Fitting an antibody to a DUF6194 domain-containing protein

How can one binding surface satisfy charged side chains, exposed backbone and nonpolar rings at once? That is the problem posed by this site on a DUF6194 domain-containing protein from Actinomycetes, where helices, strands and loops meet. A polar group that gives up water needs a new partner, while a nonpolar one needs a neighbour of matching shape. All the structures and changes in binding described here come from prediction, and none from measurement.

The target sequence is: MTMAEITGFVADLDGVLTVRPGPDDGSPEISWGDTYFFYAPDGAVPTATQPFATLVTKNHPGDELSRLDRPDTFRLNVGAGRDAFAAATGRAPREAVPDDDTTDPGAVDTLIAHPVYGSLGWLAVVDPGPRTERAVRELLRTAHHLARARHERRAHTAPSGVITDR

The starting antibody Fv is: VH: EVQLVQSGAEVKKPGSSVKVSCKASGGTFKNYAISWVRQAPGQGLEWMGAIIPGDDATNYAQKFQGRVTITADESTSTAYMELSSLRSEDTAVYYCARGRFFSALLEYWGQGTLVTVSS VL: NFMLTQPHSVSESPGKTVTISCTRSSGSIKLASVQWYQQRPGSAPTTVIYEANKRASGVPDRFSGSIDSSSNSASLTISGLKTEDEADYYCQSTEIGQFDFVFGGGTKLTVL

Co-folded model of the target and the binder:
């Protein structure tokens, strides 16, 4: 799957806002070329929430193990929750990586735990292809569903330090 | 209303461990992140890590990786932070704080727990 | 990872206006949540501003927050300063697509 195909698939999901940092918005140059997918049915970039999926096109400080500085290389990152993470990896997000795990974080078309945020239940695929296409679509639908559910819960409470209802 | 009540002050020897508790009341525990933040005397706030109990997930600041363990017991709505191999520099007030899952806002703060590390 | 830089201290007279800056070393401050907390001596922090410019419940409208994308910074502005505003103020943020919480070093506000 290309970045354009992923973006088109995700944009057709209900309430998705696609954000691309660029030179015209004052964002740092290291973020240019990345894509962020939010559930934001009002069309405004949410500053209170994280995206449910991202496309990253280069190494960032502290996140270099996928070797994204290779030509035409990107990584899809997806927050699809505990159950999807366990199905993909065989472990809970907070469990230690097994000593015998030889997974290459830079391997293409391979579903992996996110190299930095696997402990939060994030999954990743460098350059998705035929082996991961079906899983990628399913994970993106799952992540979108969870993001929508979180949004609906927030819509019923405002931060005040006194009143919360979840 | 949500309240976070922490365990009492502790005095510890260097090389030992401390485990601080944070009990949430007035809401469910499942849909939140519980962060731990410390403040050394006269110093600023320092984020140590968080747990998301409903997702069985943790995230630790790099500085504390390997020394901090954050756990939760959903049946008692209590989070725990354990810091091992204590040194005098770990003398601080330790706060728990709660935010919505995937939110950067720490909406509710516990009263703080003073941990003193001295010989 | 990134850092948030605040001035160590600021001071101003009652009734005047003060601005506390918070400069982010890398990553876009515009694309991430920015919070401001007030901490009085001996107390836990409390929220003043969330999401860059929204006041927490019960916070007077003389407190305001803003973003300057060109300098990659946030500001807390307090007008009509009162002696009870004397406190430490911390900015806090995350990186979009990252989940670490980062605090600024804190600013001691003195109201003279």
């Amino acid at each position: 799957m290309t970045m354009a195909e992923i973006t088109g698939f995700v944009a057709d999901l209900d309430g998705v806002l696609t954000v691309r940092p660029g030179p015209d918005d004052g964002s740092p140059e290291i973020s240019w070329g990345d894509t962020y997918f939010f559930y934001a049915p009002d069309g405004a970039v949410p500053t209170a929430t994280q995206p449910f999926a991202t496309l990253v096109t280069k190494n960032h400080p502290g996140d270099e193990l996928s070797r994204l500085d290779r030509p035409d290389t990107f990584r899809l990152n997806v927050g699809a929750g505990r159950d999807a993470f366990a199905a993909a990896t065989g472990r809970a997000p907070r469990e230690a990586v097994p000593d015998d795990d030889t997974t290459d974080p830079g391997a293409v078309d391979t579903l992996i735990a996110h190299p930095v945020y696997g402990s939060l239940g994030w999954l990743a695929v460098v350059d998705p292809g035929p082996r991961t296409e079906r899983a990628v679509r399913e994970l993106l639908r799952t992540a979108h569903h969870l993001a929508r559910a979180r949004h609906e819960r927030r819509a019923h409470t405002a931060p005040s330090g006194v009143i919360t209802d979840r | 209303e949500v309240q976070l009540v922490q365990s009492g002050a502790e005095v510890k020897k260097p090389g030992s461990s401390v485990k601080v508790s944070c009990k949430a009341s007035g809401g469910t525990f499942k849909n939140y992140a519980i962060s731990w933040v410390r403040q050394a005397p006269g110093q600023g706030l320092e984020w140590m890590g968080a747990i998301i109990p409903g997702d069985d997930a943790t995230n630790y600041a790099q500085k504390f990786q390997g020394r901090v363990t954050i756990t939760a017991d959903e049946s008692t709505s209590t989070a725990y932070m354990e810091l091992s191999s204590l040194r005098s520099e770990d003398t601080a007030v330790y706060y728990c704080a709660r935010g919505r899952f995937f939110s950067a806002l720490l909406e509710y703060w516990g009263q703080g727990t003073l941990v003193t590390v001295s010989s | 990872n990134f850092m948030l830089t605040q001035p160590h201290s600021v001071s101003e007279s009652p009734g005047k206006t003060v601005t506390i800056s918070c400069t982010r070393s890398s990553g876009s401050i515009k694309l991430a949540s920015v919070q401001w907390y007030q901490q009085r001596p001996g107390s836990a922090p409390t929220t003043v501003i969330y999401e860059a410019n929204k006041r927490a419940s019960g916070v007077p409208d003389r407190f305001s927050g803003s973003i300057d994308s060109s300098s990659n910074s946030a500001s807390l502005t307090i007008s009509g300063l009162k002696t009870e505003d004397e406190a430490d103020y911390y900015c806090q943020s995350t990186e979009i697509g990252q989940f670490d919480f980062v605090f600024g070093g804190g600013t001691k506000l003195t109201v003279l």

Antibody residues are marked HC for heavy chain or LC for light chain, and are numbered sequentially along each chain. Residues without a chain label belong to the target. Each round changes the incumbent, the best design so far, and is judged against it.

Problem 1. HC F101 rests against target R150, and LC F99 sits among Q50, Y117, L120 and W122. What follows from HC F101->R / LC F99->V?

Solution. Computed binding goes down sharply, and the incumbent stays. The variant has no reliable pose. Arginine probably meets repulsion from R150, and valine may be too small to replace the ring, but the two effects cannot be separated.

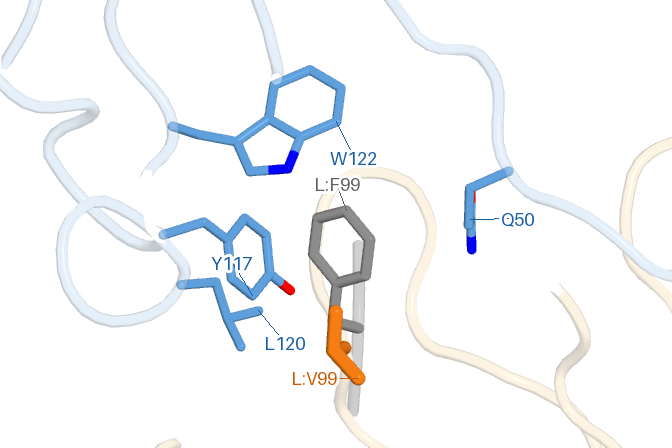
LC F99->V laid onto the incumbent's pose near Q50, Y117, L120 and W122, with the old side chain gray, the new one orange and target residues blue. Throughout, dashed lines are the polar contacts of just the one model drawn; the text counts only contacts that most of the models share.

Problem 2. HC R100 hydrogen-bonds to T157 and lies against R154, a like charge. LC S28 only grazes S27 and P28. How does HC R100->Y / LC S28->M fare?

Solution. The variant is predicted to bind more weakly and is set aside. It docks differently, with HC Y100 against P28, I30 and H60 and the methionine lacking a steady partner. Because the whole pose moves, these contacts cannot show which change is responsible.

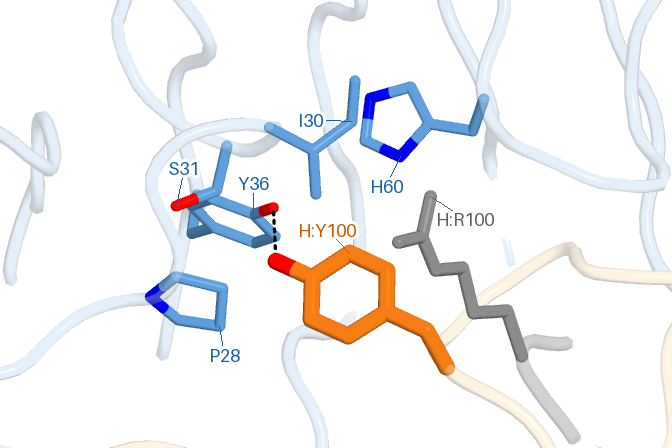
HC R100->Y near P28, I30 and H60, with the old binder laid onto the new pose.

Problem 3. HC N31 brushes R153, while LC I96 leans on Y36 and P51. What does HC N31->G / LC I96->R do?

Solution. Computed binding goes down, so neither change is kept. In an altered pose, LC R96 forms a salt bridge with target D101 and hydrogen-bonds to the backbone of D101 and T103, while HC G31 skims Q50. A charge may suit the Y36 and P51 surface poorly, although the glycine could also contribute.

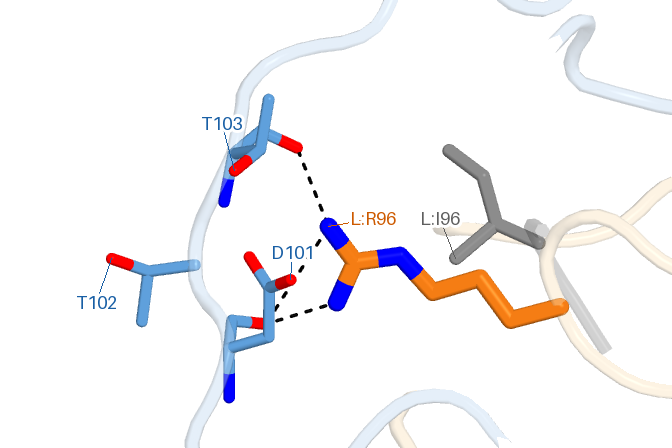
LC I96->R near target D101, T102 and T103, with the old binder laid onto the new pose.

Problem 4. LC G97 and LC Q98 both hydrogen-bond to Q50 through their backbones, and the glutamine also touches Y117. What happens with LC G97->L / LC Q98->I?

Solution. This is expected to be a far weaker binder, and it is dropped. No dependable pose emerges. Glycine allows backbone angles that other residues resist, so these replacements may distort the loop that holds Q50.

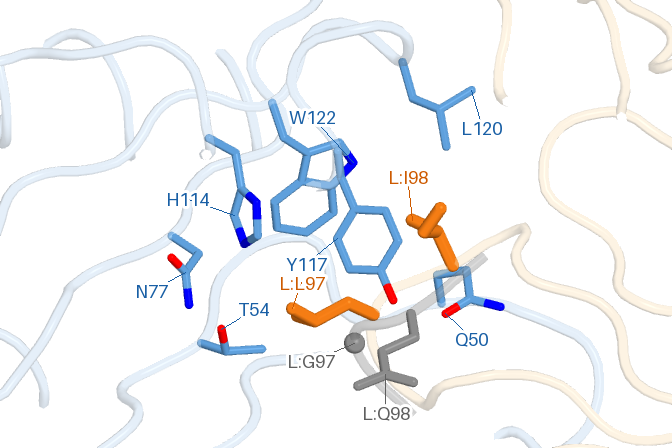
LC G97->L / LC Q98->I with target residues including Q50, Y117, L120 and W122.

Problem 5. LC S28 has only a glancing contact with S27 and P28, whereas LC S33 hydrogen-bonds to the T47 backbone through both its side chain and main chain. Where does LC S28->L / LC S33->Y lead?

Solution. Predicted binding falls steeply, and the incumbent stands. The variant cannot be placed with confidence. A plausible cause is that tyrosine cannot fit where serine approaches T47 so closely, though the leucine is not tested alone.

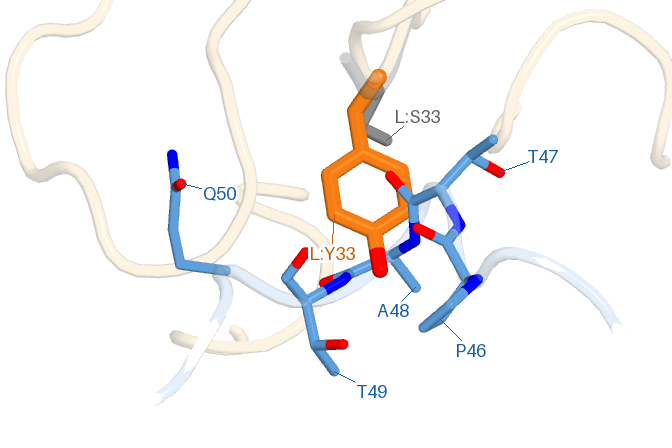
LC S33->Y laid onto the incumbent's pose beside the target stretch from P46 to Q50.

Problem 6. HC D55 makes only faint contact with R82 and P93. What is the effect of HC D55->V?

Solution. The design is predicted to bind far more weakly and is discarded. It has no trustworthy pose, and the old contacts do not explain so large a loss. Aspartate may offer longer-range attraction to R82, or support a loop shape that branched valine disfavors.

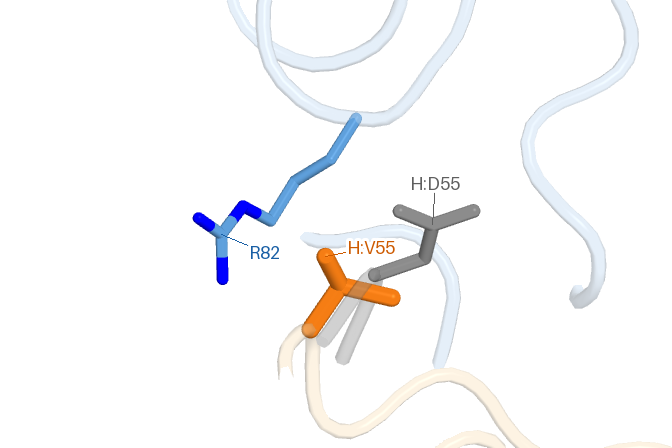
HC D55->V laid onto the incumbent's pose near R82.

Problem 7. HC R100 lies against R154 and hydrogen-bonds to T157, and its neighbour HC F101 rests on R150. What comes of HC R100->F / HC F101->E?

Solution. Computed binding goes up greatly, and this variant becomes the incumbent. HC F100 still covers R154 and T157, without the hydrogen bonds. HC E101 keeps the R150 contact, forms a salt bridge with R153 and hydrogen-bonds to R154 through its backbone. The next residues in the loop gain hydrogen bonds to A48 and Q50, while LC S33 loses one to T47. Removing a positive charge and adding a negative one probably suits this arginine-rich helix, though the credit belongs to the pair.

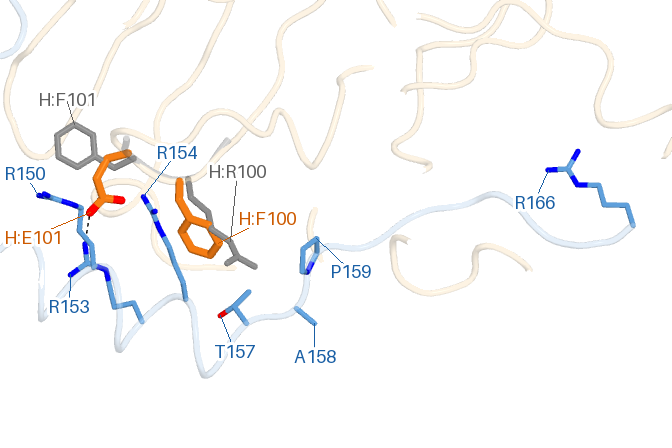
HC R100->F / HC F101->E with target residues including R150, R153, R154 and T157.

Problem 8. In the new incumbent, LC Q98 holds Q50 through a backbone hydrogen bond. What should we expect from LC Q98->Y?

Solution. The variant is predicted to bind more tightly and takes over as incumbent. Tyrosine retains the Q50 bond and adds a hydrogen bond to H60. Elsewhere, LC S28 and LC S33 gain backbone pairings with G26 and T47, although the LC S33 side chain loses its bond. The long, rigid ring probably carries a polar group to a partner that glutamine does not engage.

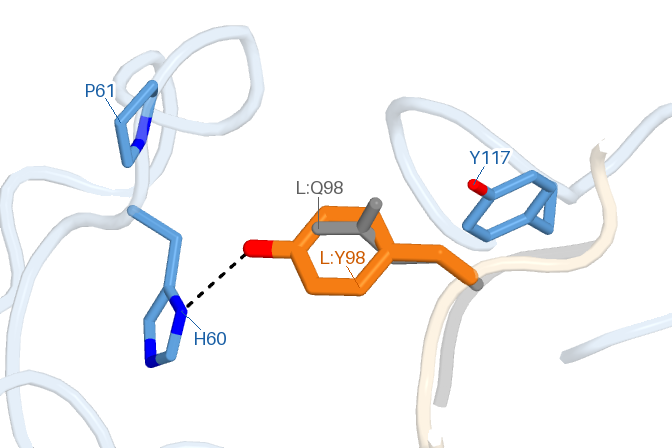
LC Q98->Y with H60, P61 and Y117.

Problem 9. LC D100 lies just within reach of Y117. How does binding respond to LC D100->N, which keeps the shape and removes the charge?

Solution. Computed binding goes down, and aspartate stays. Asparagine touches Y117 just as lightly, so the local contacts offer no explanation. HC S103 and LC S33 lose contacts with A48 while HC Y108 gains a hydrogen bond to S160, suggesting an indirect effect on how the loops sit.

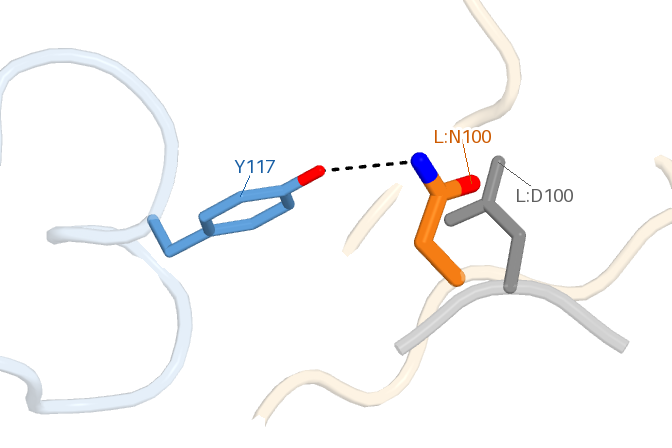
LC D100->N beside Y117.

Problem 10. HC G54 now only skims R82. What does HC G54->E bring?

Solution. Predicted binding is about the same, so the incumbent remains. HC E54 hydrogen-bonds to R82 through its backbone but forms no salt bridge, and a few contacts shift elsewhere. The added carboxylate seems to find no partner of its own.

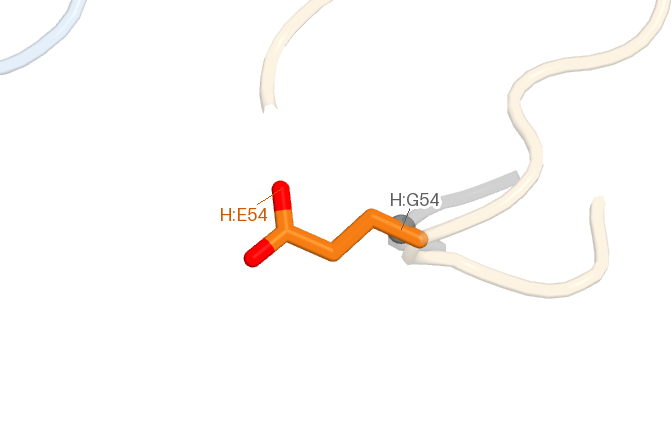
HC G54->E, with no target residue close enough to be drawn.

Problem 11. HC D55 sits at the fringe of R82 and P93, and LC E51 touches A48. What about HC D55->E / LC E51->K?

Solution. Computed binding holds level, and the pair is not adopted. HC E55 forms a salt bridge with R150 and a hydrogen bond to the R82 backbone, while LC K51 still touches A48. The new bonds may only repay the cost of shedding water, or the changes may cancel. Set beside round 6, this suggests that HC position 55 accepts another acid more readily than valine.

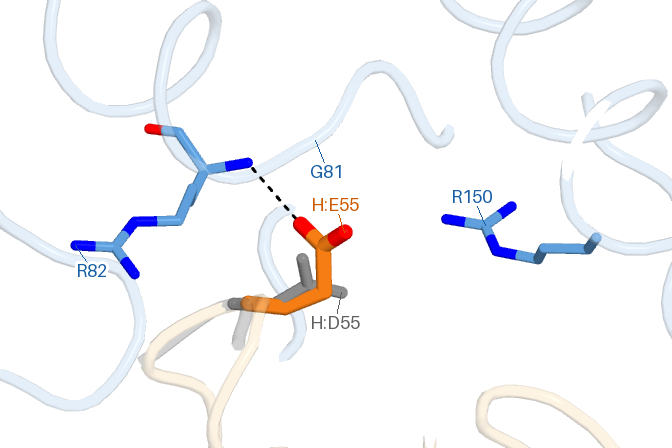
HC D55->E with G81, R82 and R150.

Problem 12. LC S33 pairs with the T47 backbone and touches T47 and A48, while LC I96 lies on Y36 and P51. What results from LC S33->T / LC I96->V?

Solution. The variant is expected to bind about as well as the incumbent, which stays. Both new residues preserve those contacts. Each differs from its predecessor by one carbon and keeps its chemical character, which probably explains the tolerance.

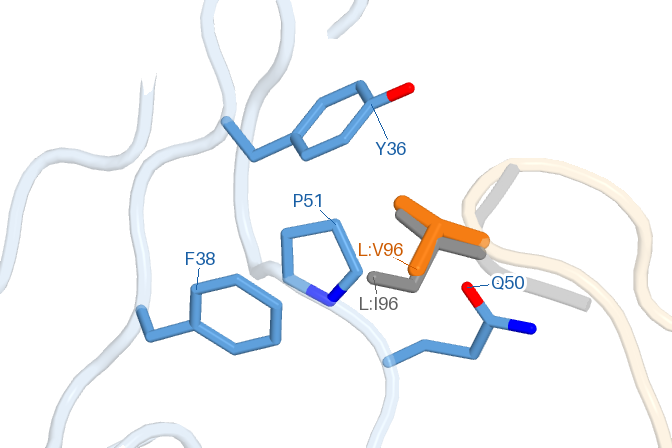
LC I96->V with Y36, F38, Q50 and P51.

Problem 13. HC A57 touches P93 and L120. HC A104 rests on A48 and shares a backbone hydrogen bond with it. How does HC A57->L / HC A104->P turn out?

Solution. This is expected to be a stronger binder, and it becomes the incumbent. HC L57 reaches R82 as well as P93 and L120, and nearby contacts with R94 rearrange. HC P104 stays on A48 without the hydrogen bond. Leucine may fill space that alanine leaves open, and proline may stiffen its loop, but either could account for the gain.

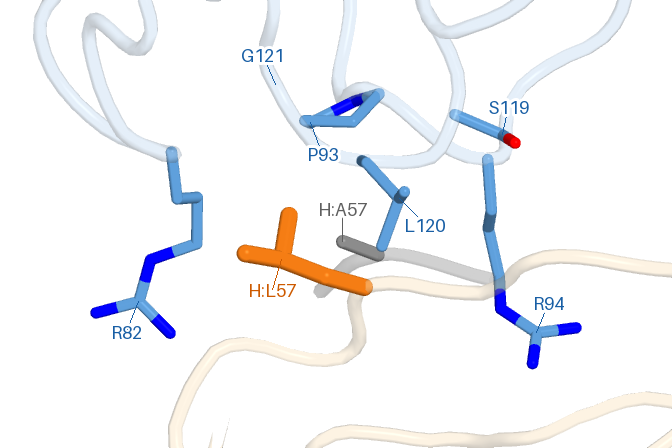
HC A57->L with target residues including R82, P93, R94 and L120.

Problem 14. HC E101 lies along R150 and forms a salt bridge with R153. What happens after HC E101->M?

Solution. The design is predicted to bind more weakly, so glutamate is retained. Methionine preserves the R150 contact but cannot form the salt bridge. Although other contacts also shift, this single change between side chains of similar size suggests that the charge itself matters.

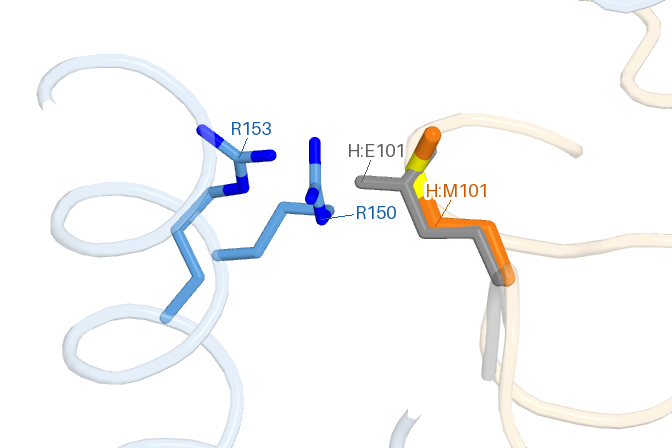
HC E101->M beside R150 and R153.

Problem 15. LC S33 touches T47 and hydrogen-bonds to its backbone, while the backbone of LC E95 bonds to Q50. What is the effect of LC S33->D / LC E95->D?

Solution. Computed binding goes down, and the incumbent is unchanged. LC D33 touches T47 without the hydrogen bond, and LC D95 merely grazes Q50 and Y117. Light-chain contacts with G26 and S27 also disappear. The lost hydrogen bonds are a likely cause, though neither change is isolated.

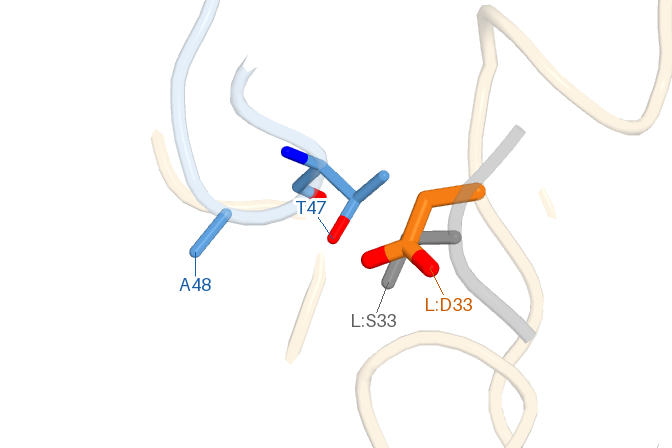
LC S33->D beside T47 and A48.

Problem 16. HC N31 touches and hydrogen-bonds to R153. HC E101 forms a salt bridge with the same arginine and lies on R150. Where does HC N31->L / HC E101->A take us?

Solution. A far weaker binder is predicted, and both changes are rejected. No convincing pose is found. Neither new side chain can hydrogen-bond, so R153 presumably loses both polar partners. That could explain a larger loss than in round 14, as could alanine's shorter reach toward R150.

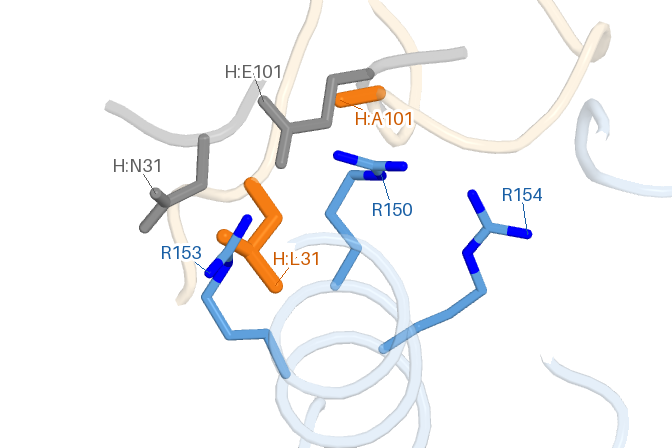
HC N31->L / HC E101->A laid onto the incumbent's pose near R150, R153 and R154.

Problem 17. HC T58 hydrogen-bonds to S119 through its backbone, and HC Y108 lightly brushes S160, G161 and V162. What does HC T58->W / HC Y108->Q do?

Solution. Computed binding is essentially unchanged, and the incumbent stays. HC W58 keeps the backbone bonds and lies against R94 and S119, HC Q108 touches G161, and HC E107 gains a salt bridge with R154. The added contacts bring no clear benefit, perhaps because HC position 58 works mainly through its backbone.

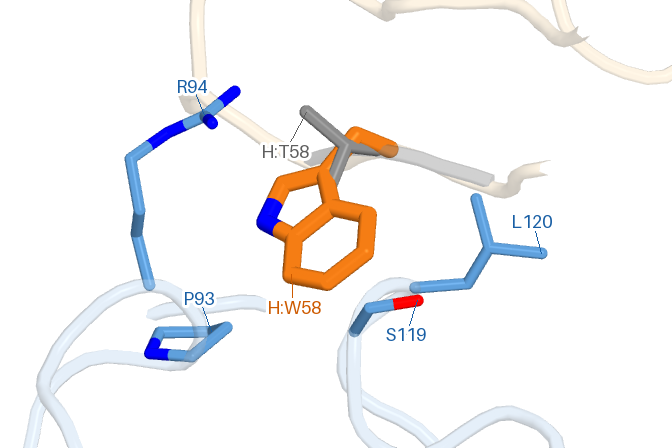
HC T58->W with P93, R94, S119 and L120.

The best design overall is the incumbent from round 13, carrying HC A57->L / HC R100->F / HC F101->E / HC A104->P / LC Q98->Y. It is predicted to bind far more tightly than the start, and its interface is modelled with confidence.

Its sequence is: VH: EVQLVQSGAEVKKPGSSVKVSCKASGGTFKNYAISWVRQAPGQGLEWMGAIIPGDDLTNYAQKFQGRVTITADESTSTAYMELSSLRSEDTAVYYCARGFEFSPLLEYWGQGTLVTVSS VL: NFMLTQPHSVSESPGKTVTISCTRSSGSIKLASVQWYQQRPGSAPTTVIYEANKRASGVPDRFSGSIDSSSNSASLTISGLKTEDEADYYCQSTEIGYFDFVFGGGTKLTVL

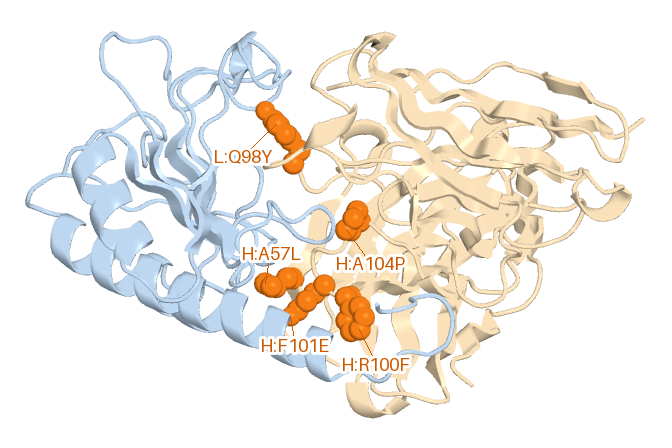
The whole final complex, with the target pale blue, the binder pale orange and side chains that differ from the start as orange spheres.

What, then, does this target want? At the helix bearing R150, R153 and R154, the predictions favor glutamate at HC position 101, together with uncharged phenylalanine at HC 100 and polar asparagine at HC 31. Near R82 and R94, they favor keeping an acid at HC 55, in a loop where HC D56 also forms a salt bridge. Leucine at HC 57, against P93 and L120, is favored jointly with proline at HC 104, against A48.

On the light chain, the predictions favor tyrosine at LC 98 to reach H60. The preferred loop also retains a branched nonpolar residue at LC 96, glycine at LC 97, a ring at LC 99 among Y117, L120 and W122, and aspartate at LC 100. A small hydroxyl side chain at LC 33 appears to suit T47. Several of these preferences rest on paired changes and are correspondingly less certain.

The predictions argue against adding positive charge beside the arginine helix, removing the polar partners of R153, putting bulk or an acid against T47, and disturbing the backbone that holds Q50. They also advise care at HC 55 and LC 100, where a residue with little direct contact can still matter to computed binding.